# Reshaping a minibinder against a winged helix-turn-helix regulator

The target is a winged helix-turn-helix transcriptional regulator from Acidithiobacillus thiooxidans.

Target sequence: MRFQTASVLKNIRDVEQHRVFWALIERMRLDNDFNLVIQAEIAVELDMQVQKVSRAIKELVEQGIIVKGAKHGRCCSYKLNPNMVRLMN

Starting minibinder: QKNAKAKKVRRIFAGQPKALAKIISSLQKEEKEMIKKGEDKKEAKEIIDRKFKKSIKRERKIKEEELEEVMKAEEEE

Folding the sequences together gives this model.
Amino acid sequence: MRFQTASVLKNIRDVEQHRVFWALIERMRLDNDFNLVIQAEIAVELDMQVQKVSRAIKELVEQGIIVKGAKHGRCCSYKLNPNMVRLMN
Amino acid sequence: QKNAKAKKVRRIFAGQPKALAKIISSLQKEEKEMIKKGEDKKEAKEIIDRKFKKSIKRERKIKEEELEEVMKAEEEE
Repeated sequence: MRFQTASVLKNIRDVEQHRVFWALIERMRLDNDFNLVIQAEIAVELDMQVQKVSRAIKELVEQGIIVKGAKHGRCCSYKLNPNMVRLMN
Repeated sequence: QKNAKAKKVRRIFAGQPKALAKIISSLQKEEKEMIKKGEDKKEAKEIIDRKFKKSIKRERKIKEEELEEVMKAEEEE
């Protein structure tokens, strides 16, 4: 039996996703170039598990807010989607 | 009511992607105007990136403060 409602669990995920959103966007530039992102740094900054940070970033890619680039070792690069303004209309 | 808190948190964060898009759109327009006025492209891009970083940091602070207020309200239940 779940001891929390679905609404409460979704609210917790929304908070986590939006905290990751801002931490990631602060690492971005408006120059259409990929930037290396160390997810473990975001996890430490937000006091979150790395798996949750990774999941939140994947969701942002799926939403078209950011674009995933090449992998460098354990780290991936990302950039703002150059069409993001159009997609958010 | 407990659903009221969930709606408040959702309302606070529902606009975050739009807020980002609005910041980007405004700065992209400003960059084009700087170039049209004859500003150096490299300098304009650097100025706009600096403004972007500043705008994002300010917006993040606002949203984090709103989140902290909602999270404090949980302790009053």

All structures and outcomes here are a structural model's predictions, plausible but not checked by experiment.

## The middle and edge of the binding face

The first variant combined L20K and F52W, and the predicted loss was large. The binder's Leu20 had rested against the target's Phe21, Ile25 and Met84, and its Phe52 against Leu30 and Leu80. Afterward, the model could not place the binder reliably. A charge among hydrophobic residues or a bulkier ring could each be responsible. The starting design remained the parent.

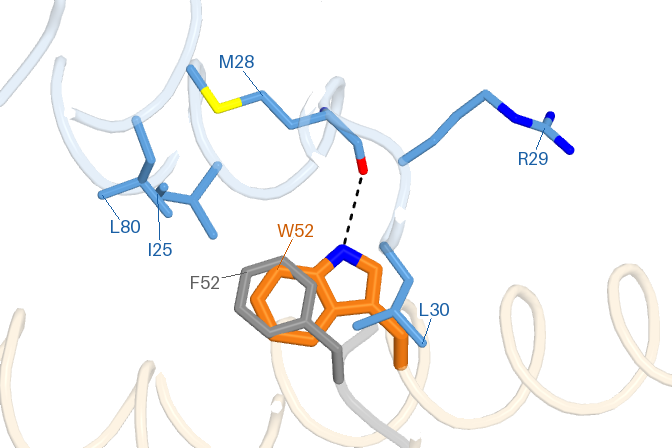
F52W beside the target's Ile25, Leu30 and Leu80, with the old side chain in gray, the new one in orange and target residues in blue. Throughout, dashed lines are the polar contacts of just the one model drawn; the discussion ignores those that don't recur across predictions.

With L67H, predicted affinity decreased. Leu67, on the binder's second helix, had touched the target's Val15. Histidine kept that contact and reached Arg19 too, but the binder's Lys63 lost touch with the target's Trp22. A polar ring may be a poorer partner for valine than leucine is.

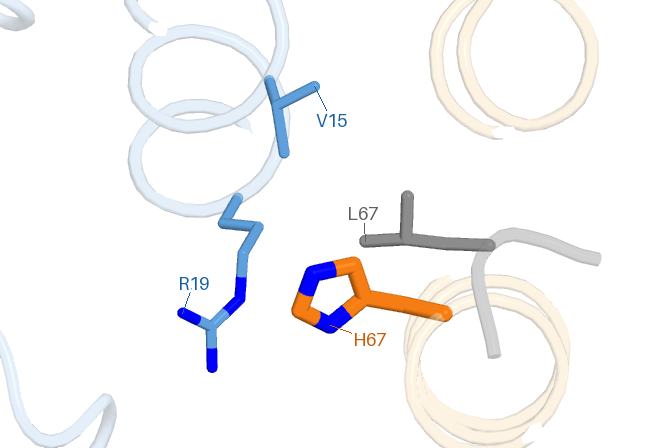
L67H with the target's Val15 and Arg19.

F52K made the modelled interaction much weaker. The lysine still lay against the target's Leu30 and hydrogen-bonded to the backbone of Ile25, Glu26 and Met28, but it no longer reached Leu80. Those bonds apparently could not repay the cost of losing an aromatic ring and stripping water from a charged group.

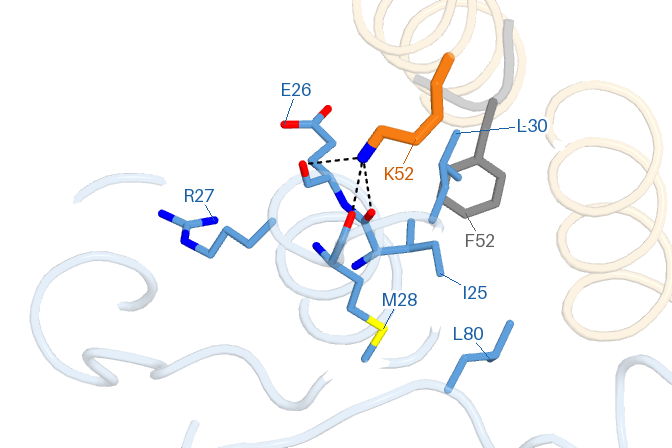
F52K with the target's Ile25, Glu26, Met28, Leu30 and Leu80.

Pairing I24R with K45R brought a large predicted loss. Ile24, on the binder's first helix, had nestled among the target's Leu30, Met84 and Val85. Arginine kept only Leu30, adding a hydrogen bond to its backbone. Binder residue 45 went from grazing the target's Asp31 to forming a salt bridge with it. Lost hydrophobic packing is a plausible cause, though the mutations were not separated.

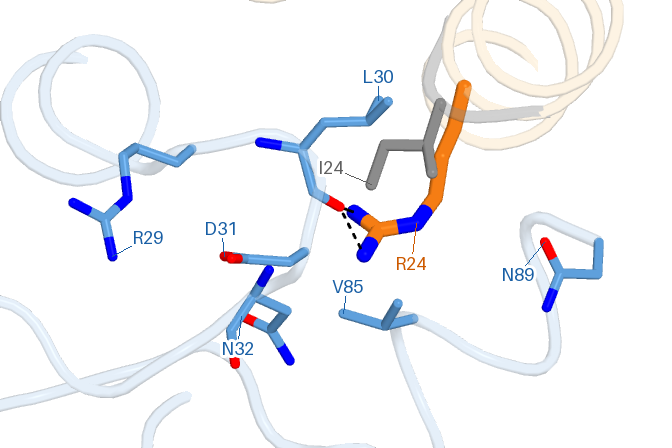
I24R near the target's Leu30, Asp31 and Val85, with the old binder laid onto the new pose.

Predicted affinity fell sharply with L20Y. Of the leucine's partners on the target, tyrosine kept Ile25 and gave up Phe21 and Met84. Nearby, the binder's Ile24 came away from the target's Val85. A rigid ring with a polar tip probably fits this hydrophobic site poorly.

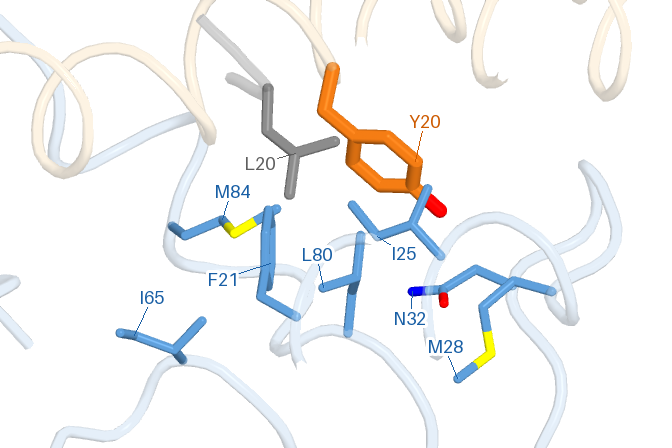
L20Y among the target's Phe21, Ile25, Leu80 and Met84.

L20F together with L67I weakened the modelled interaction. Phe20 touched the target's Ile25 and Leu80 but, like tyrosine, missed Phe21 and Met84, while the binder's Phe52 lost Leu80. Ile67 held on to the target's Val15 and added His18. The rings at 20 and 52 may have competed for space, although L67I could also have contributed.

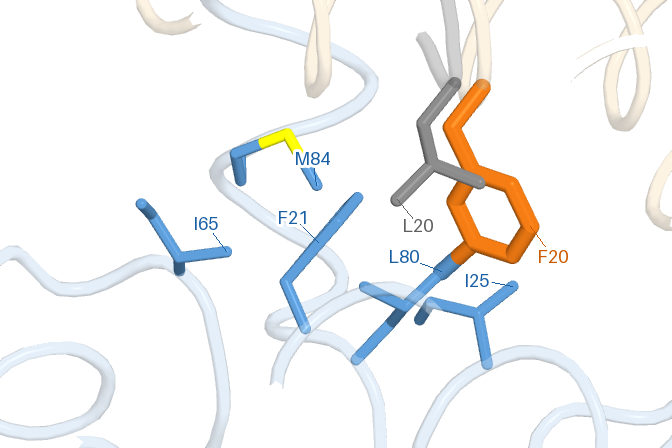
L20F among the target's Phe21, Ile25, Leu80 and Met84.

## Around the target's His18 and Trp22

The variant carrying E59M and E64D showed a steep decrease in predicted affinity. Met59 lay against the target's Trp22, as the glutamate had. Glu64 had only brushed the target's Arg19, whereas Asp64 hydrogen-bonded to His18. These local changes do not explain so large a loss, though farther away the binder's Leu20 and Phe52 let go of the target's Met84 and Leu80, respectively.

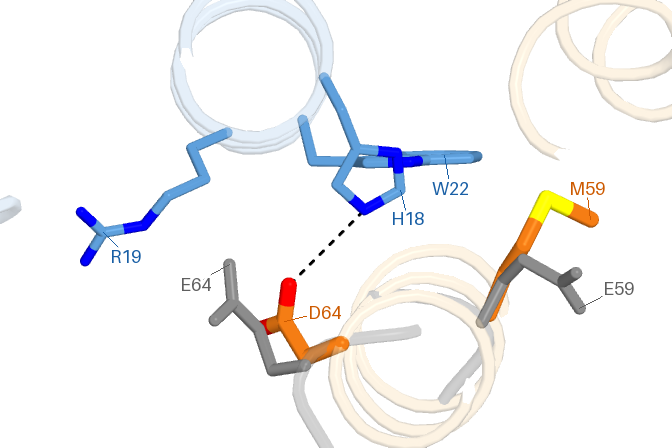
E59M and E64D with the target's His18, Arg19 and Trp22.

D49S and K63R left predicted affinity about the same. The binder's Asp49 had made a salt bridge with the target's Arg29 and a hydrogen bond to the Leu30 backbone, while serine scarcely reached Arg29. Arg63 kept the lysine's contact with the target's Trp22 and added His18. Either the salt bridge was worth little, as is common near solvent, or the mutations offset each other. The parent was retained.

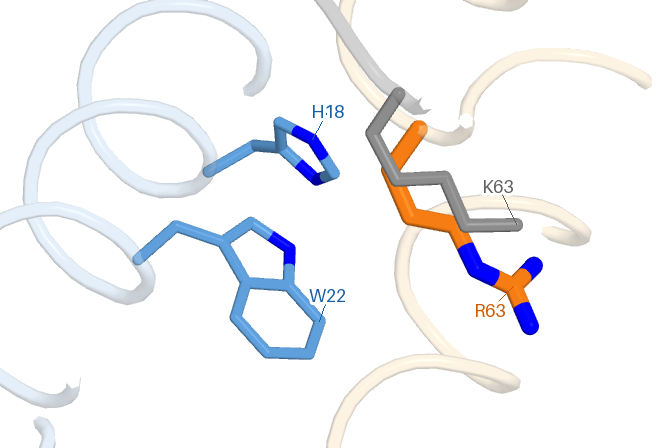
K63R with the target's His18 and Trp22.

The modelled interaction was also essentially unchanged by K2Y with F13Q. Tyr2 touched the target's Ser7, where lysine had had no stable partner. The binder's Phe13 had leaned on the target's His18, and glutamine instead met Asp14 and hydrogen-bonded to Gln17. This part of the target seems able to accept a polar partner, but neither mutation was kept.

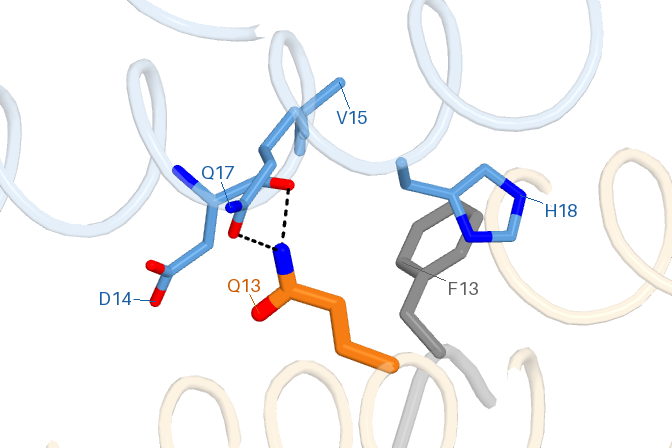
F13Q with the target's Asp14, Gln17 and His18.

A large predicted loss followed I24L and R60V. The binder's Arg60 had lain along the target's Trp22 and Ala23 and formed salt bridges with Glu26 and Glu45. Valine has neither that reach nor that charge, and leucine at 24 changes the shape presented to the target's Leu30, Met84 and Val85. No dependable binding arrangement emerged, so the blame cannot be divided.

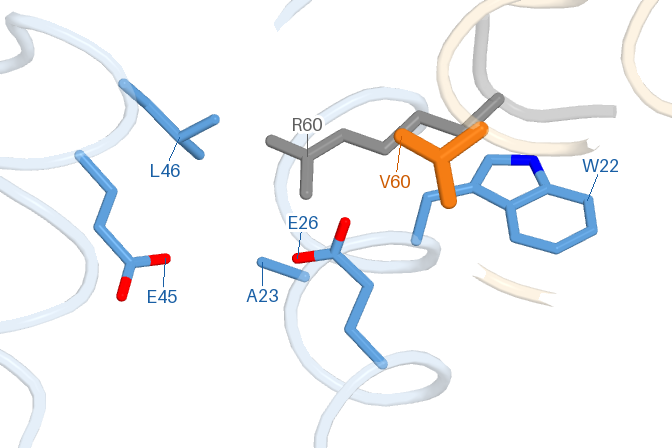
R60V with the target's Trp22, Ala23, Glu26 and Glu45.

Q16F and L20M decreased predicted affinity, and the binder shifted on the target. Gln16 had hydrogen-bonded to the target's His18 and touched Phe21 and Trp22. Phenylalanine left His18 and extended to Ile25 and Met84, formerly partners of the binder's Leu20, while Met20 touched only the target's Met28. The new ring may have crowded its neighbor out, though the methionine could have moved on its own account.

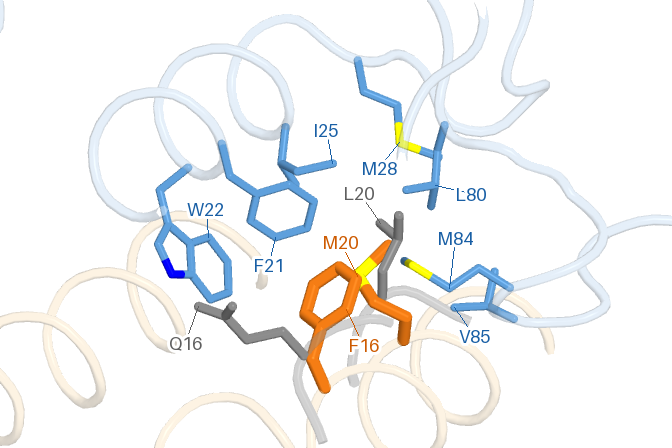
Q16F and L20M near the target's Phe21, Trp22, Ile25, Met28 and Met84, with the old binder laid onto the new pose.

On its own, Q16I gave a predicted loss. Isoleucine stayed against the target's Phe21 and Trp22 but lost His18, and contacts with the target's Leu80 and Met88 disappeared elsewhere. The missing hydrogen bond may have mattered, or a side chain that branches close to the backbone may sit awkwardly against these rings.

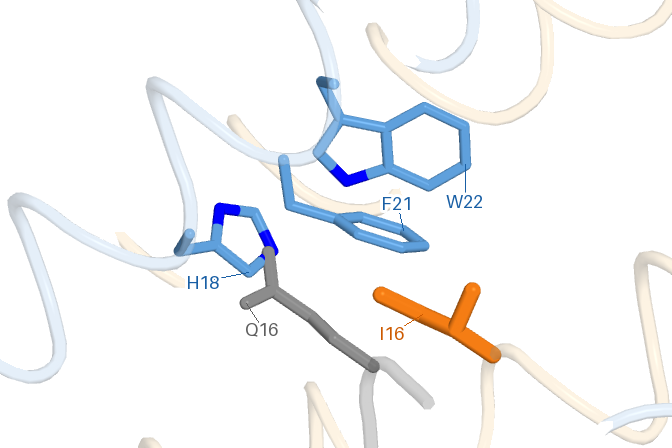
Q16I with the target's His18, Phe21 and Trp22.

## The target's Leu30 loop and the surface near Gln17

The modelled interaction became far weaker with F52V. Valine hardly reached the target's Leu30 and missed Leu80 altogether, and the binder's Leu27 lost Leu30 as well. Since valine is hydrophobic too, the result suggests that this site also needs enough bulk to span the gap.

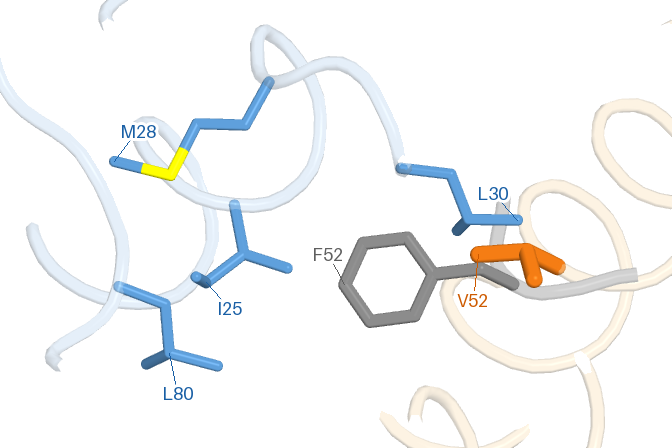
F52V with the target's Ile25, Leu30 and Leu80.

Combining P17S with F52W lowered predicted affinity. The binder's Pro17 had rested on the target's Ile65, whereas serine only skimmed Val85. Trp52 touched the target's Ile25 and Leu30 and hydrogen-bonded to the Met28 backbone, but lacked Leu80. The milder outcome than with L20K and F52W hints that Lys20 was damaging there, although neither variant tested tryptophan alone.

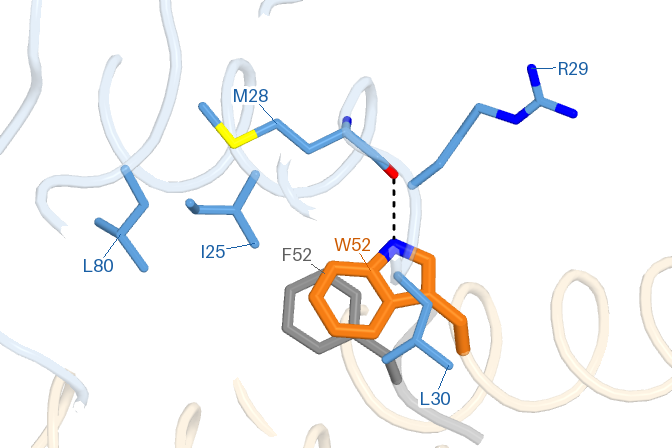
F52W with the target's Ile25, Met28, Leu30 and Leu80.

With F13Y, predicted affinity increased. Tyrosine preserved the phenylalanine's contact with the target's His18, added Gln17 and hydrogen-bonded to Gln63. The earlier glutamine had made a hydrogen bond but given up His18, so the advantage here probably came from offering both a ring and a polar tip. This variant became the parent.

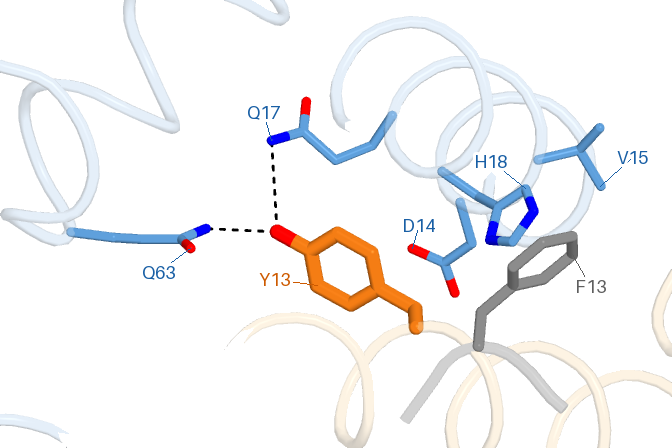
F13Y with the target's Gln17, His18 and Gln63.

Adding D49E and K72E made no appreciable difference to the modelled interaction. Glu49 still touched the target's Arg29 but lost the aspartate's salt bridge. It reached Leu30 and hydrogen-bonded to the backbone of Leu30 and Asp31, at the price of approaching Asp31's negative charge. The binder's Lys53 also lost a hydrogen bond to the target's Met28 backbone, and residue 72 had no lasting target contact in either form. Gains and costs may have balanced, and the F13Y parent stayed.

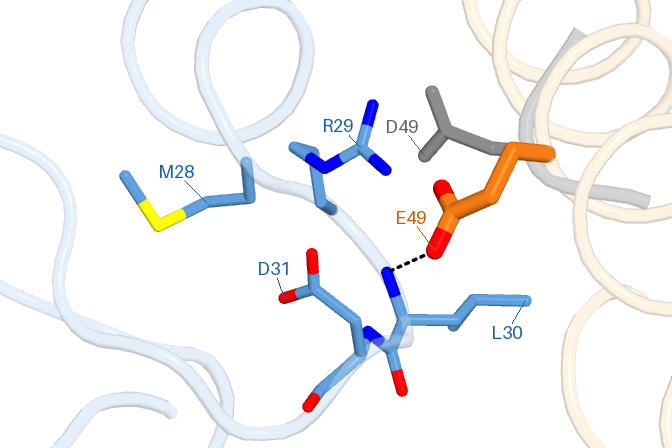
D49E with the target's Arg29, Leu30 and Asp31.

## From the target's Trp22 across to Val85

I56H and E64I produced a large predicted loss. The binder's Ile56 had sat against the target's Trp22, Ile25 and Glu26, and in this parent Glu64 formed a salt bridge with the target's Arg19. The model found no trustworthy placement for the variant. Putting a polar ring on a largely hydrophobic surface and removing a charge pair are both possible causes.

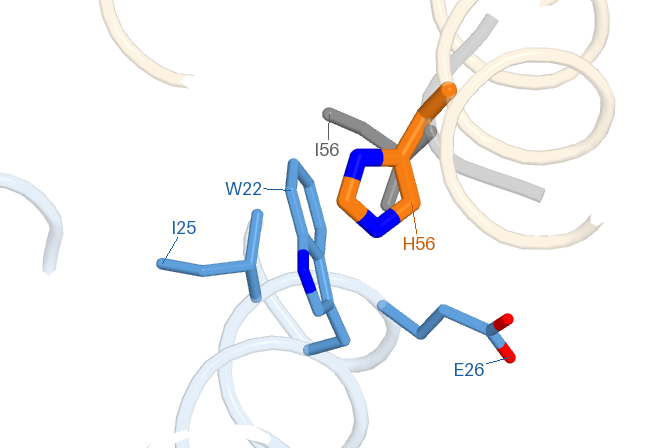
I56H with the target's Trp22, Ile25 and Glu26, the variant laid onto the earlier design's pose.

Q16A with D49E made the modelled interaction stronger. Ala16 kept the target's Phe21 and Trp22 and gave up His18, which the binder's Ile12 now touched, while the binder's Val9 reached the target's Asn11. Glu49 again traded the salt bridge with the target's Arg29 for backbone hydrogen bonds at Leu30 and Asp31.

Alanine is small and favors helices, so it may have let the first helix settle more comfortably. Evidently the glutamine's hydrogen bond was dispensable in this setting. D49E had looked neutral alongside K72E, but Q16A was never tested alone, so the gain belongs to the pair. Both were carried forward.

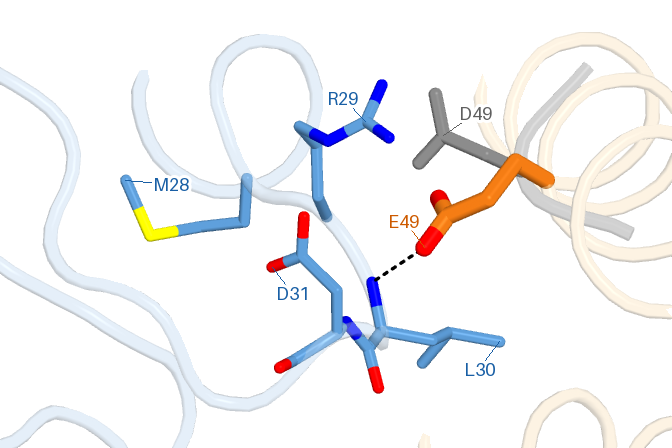
D49E with the target's Met28, Arg29, Leu30 and Asp31.

With I24M and E59K, predicted affinity dropped steeply and the binder changed position. Met24 kept the isoleucine's contacts with the target's Leu30 and Val85 and added Leu80, while Lys59 touched the target's Trp22 as glutamate had. The binder's Val9 and Ile12 lost their new contacts. The longer methionine or the reversed charge may have displaced the helices, but the contacts do not say which.

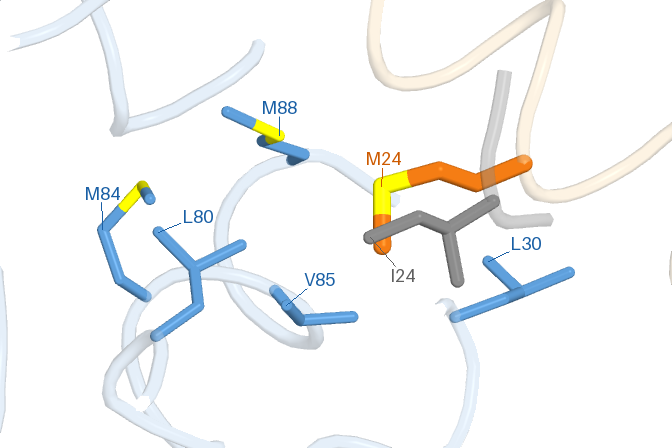
I24M with the target's Leu30, Leu80, Met84 and Val85.

## The whole interface

The best design carried F13Y, Q16A and D49E. Its predicted gain over the start was large, and its interface was modelled with confidence.

Final minibinder: QKNAKAKKVRRIYAGAPKALAKIISSLQKEEKEMIKKGEDKKEAKEIIERKFKKSIKRERKIKEEELEEVMKAEEEE

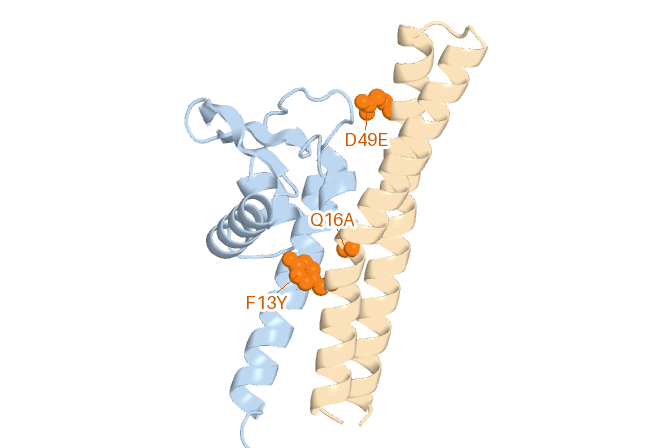
The final complex, with the target in pale blue, the binder in pale orange and side chains that differ from the start as orange spheres.

The predictions favor a closely fitted hydrophobic center: binder Leu20 against the target's Phe21, Ile25 and Met84, and binder Phe52 across Leu30 and Leu80. Every variant that replaced either showed a predicted loss, which argues against rings or charge at 20, and against small or charged side chains at 52. They also favor keeping Ile24 by the target's Leu30 and Val85, Ile56 by Trp22 and Ile25, and a long, positive Arg60 facing Glu26 and Glu45, although these were only changed alongside other mutations.

Around that center, the model prefers tyrosine at binder position 13, with a ring for the target's His18 and a hydrogen bond for Gln63. At 16 it favors small alanine, at least together with Glu49, over bulky hydrophobic residues, and at 67 leucine over histidine. Position 49 appears tolerant and does not seem to need its salt bridge. Above all, the predictions argue against gaining new polar contacts at the expense of the hydrophobic fit.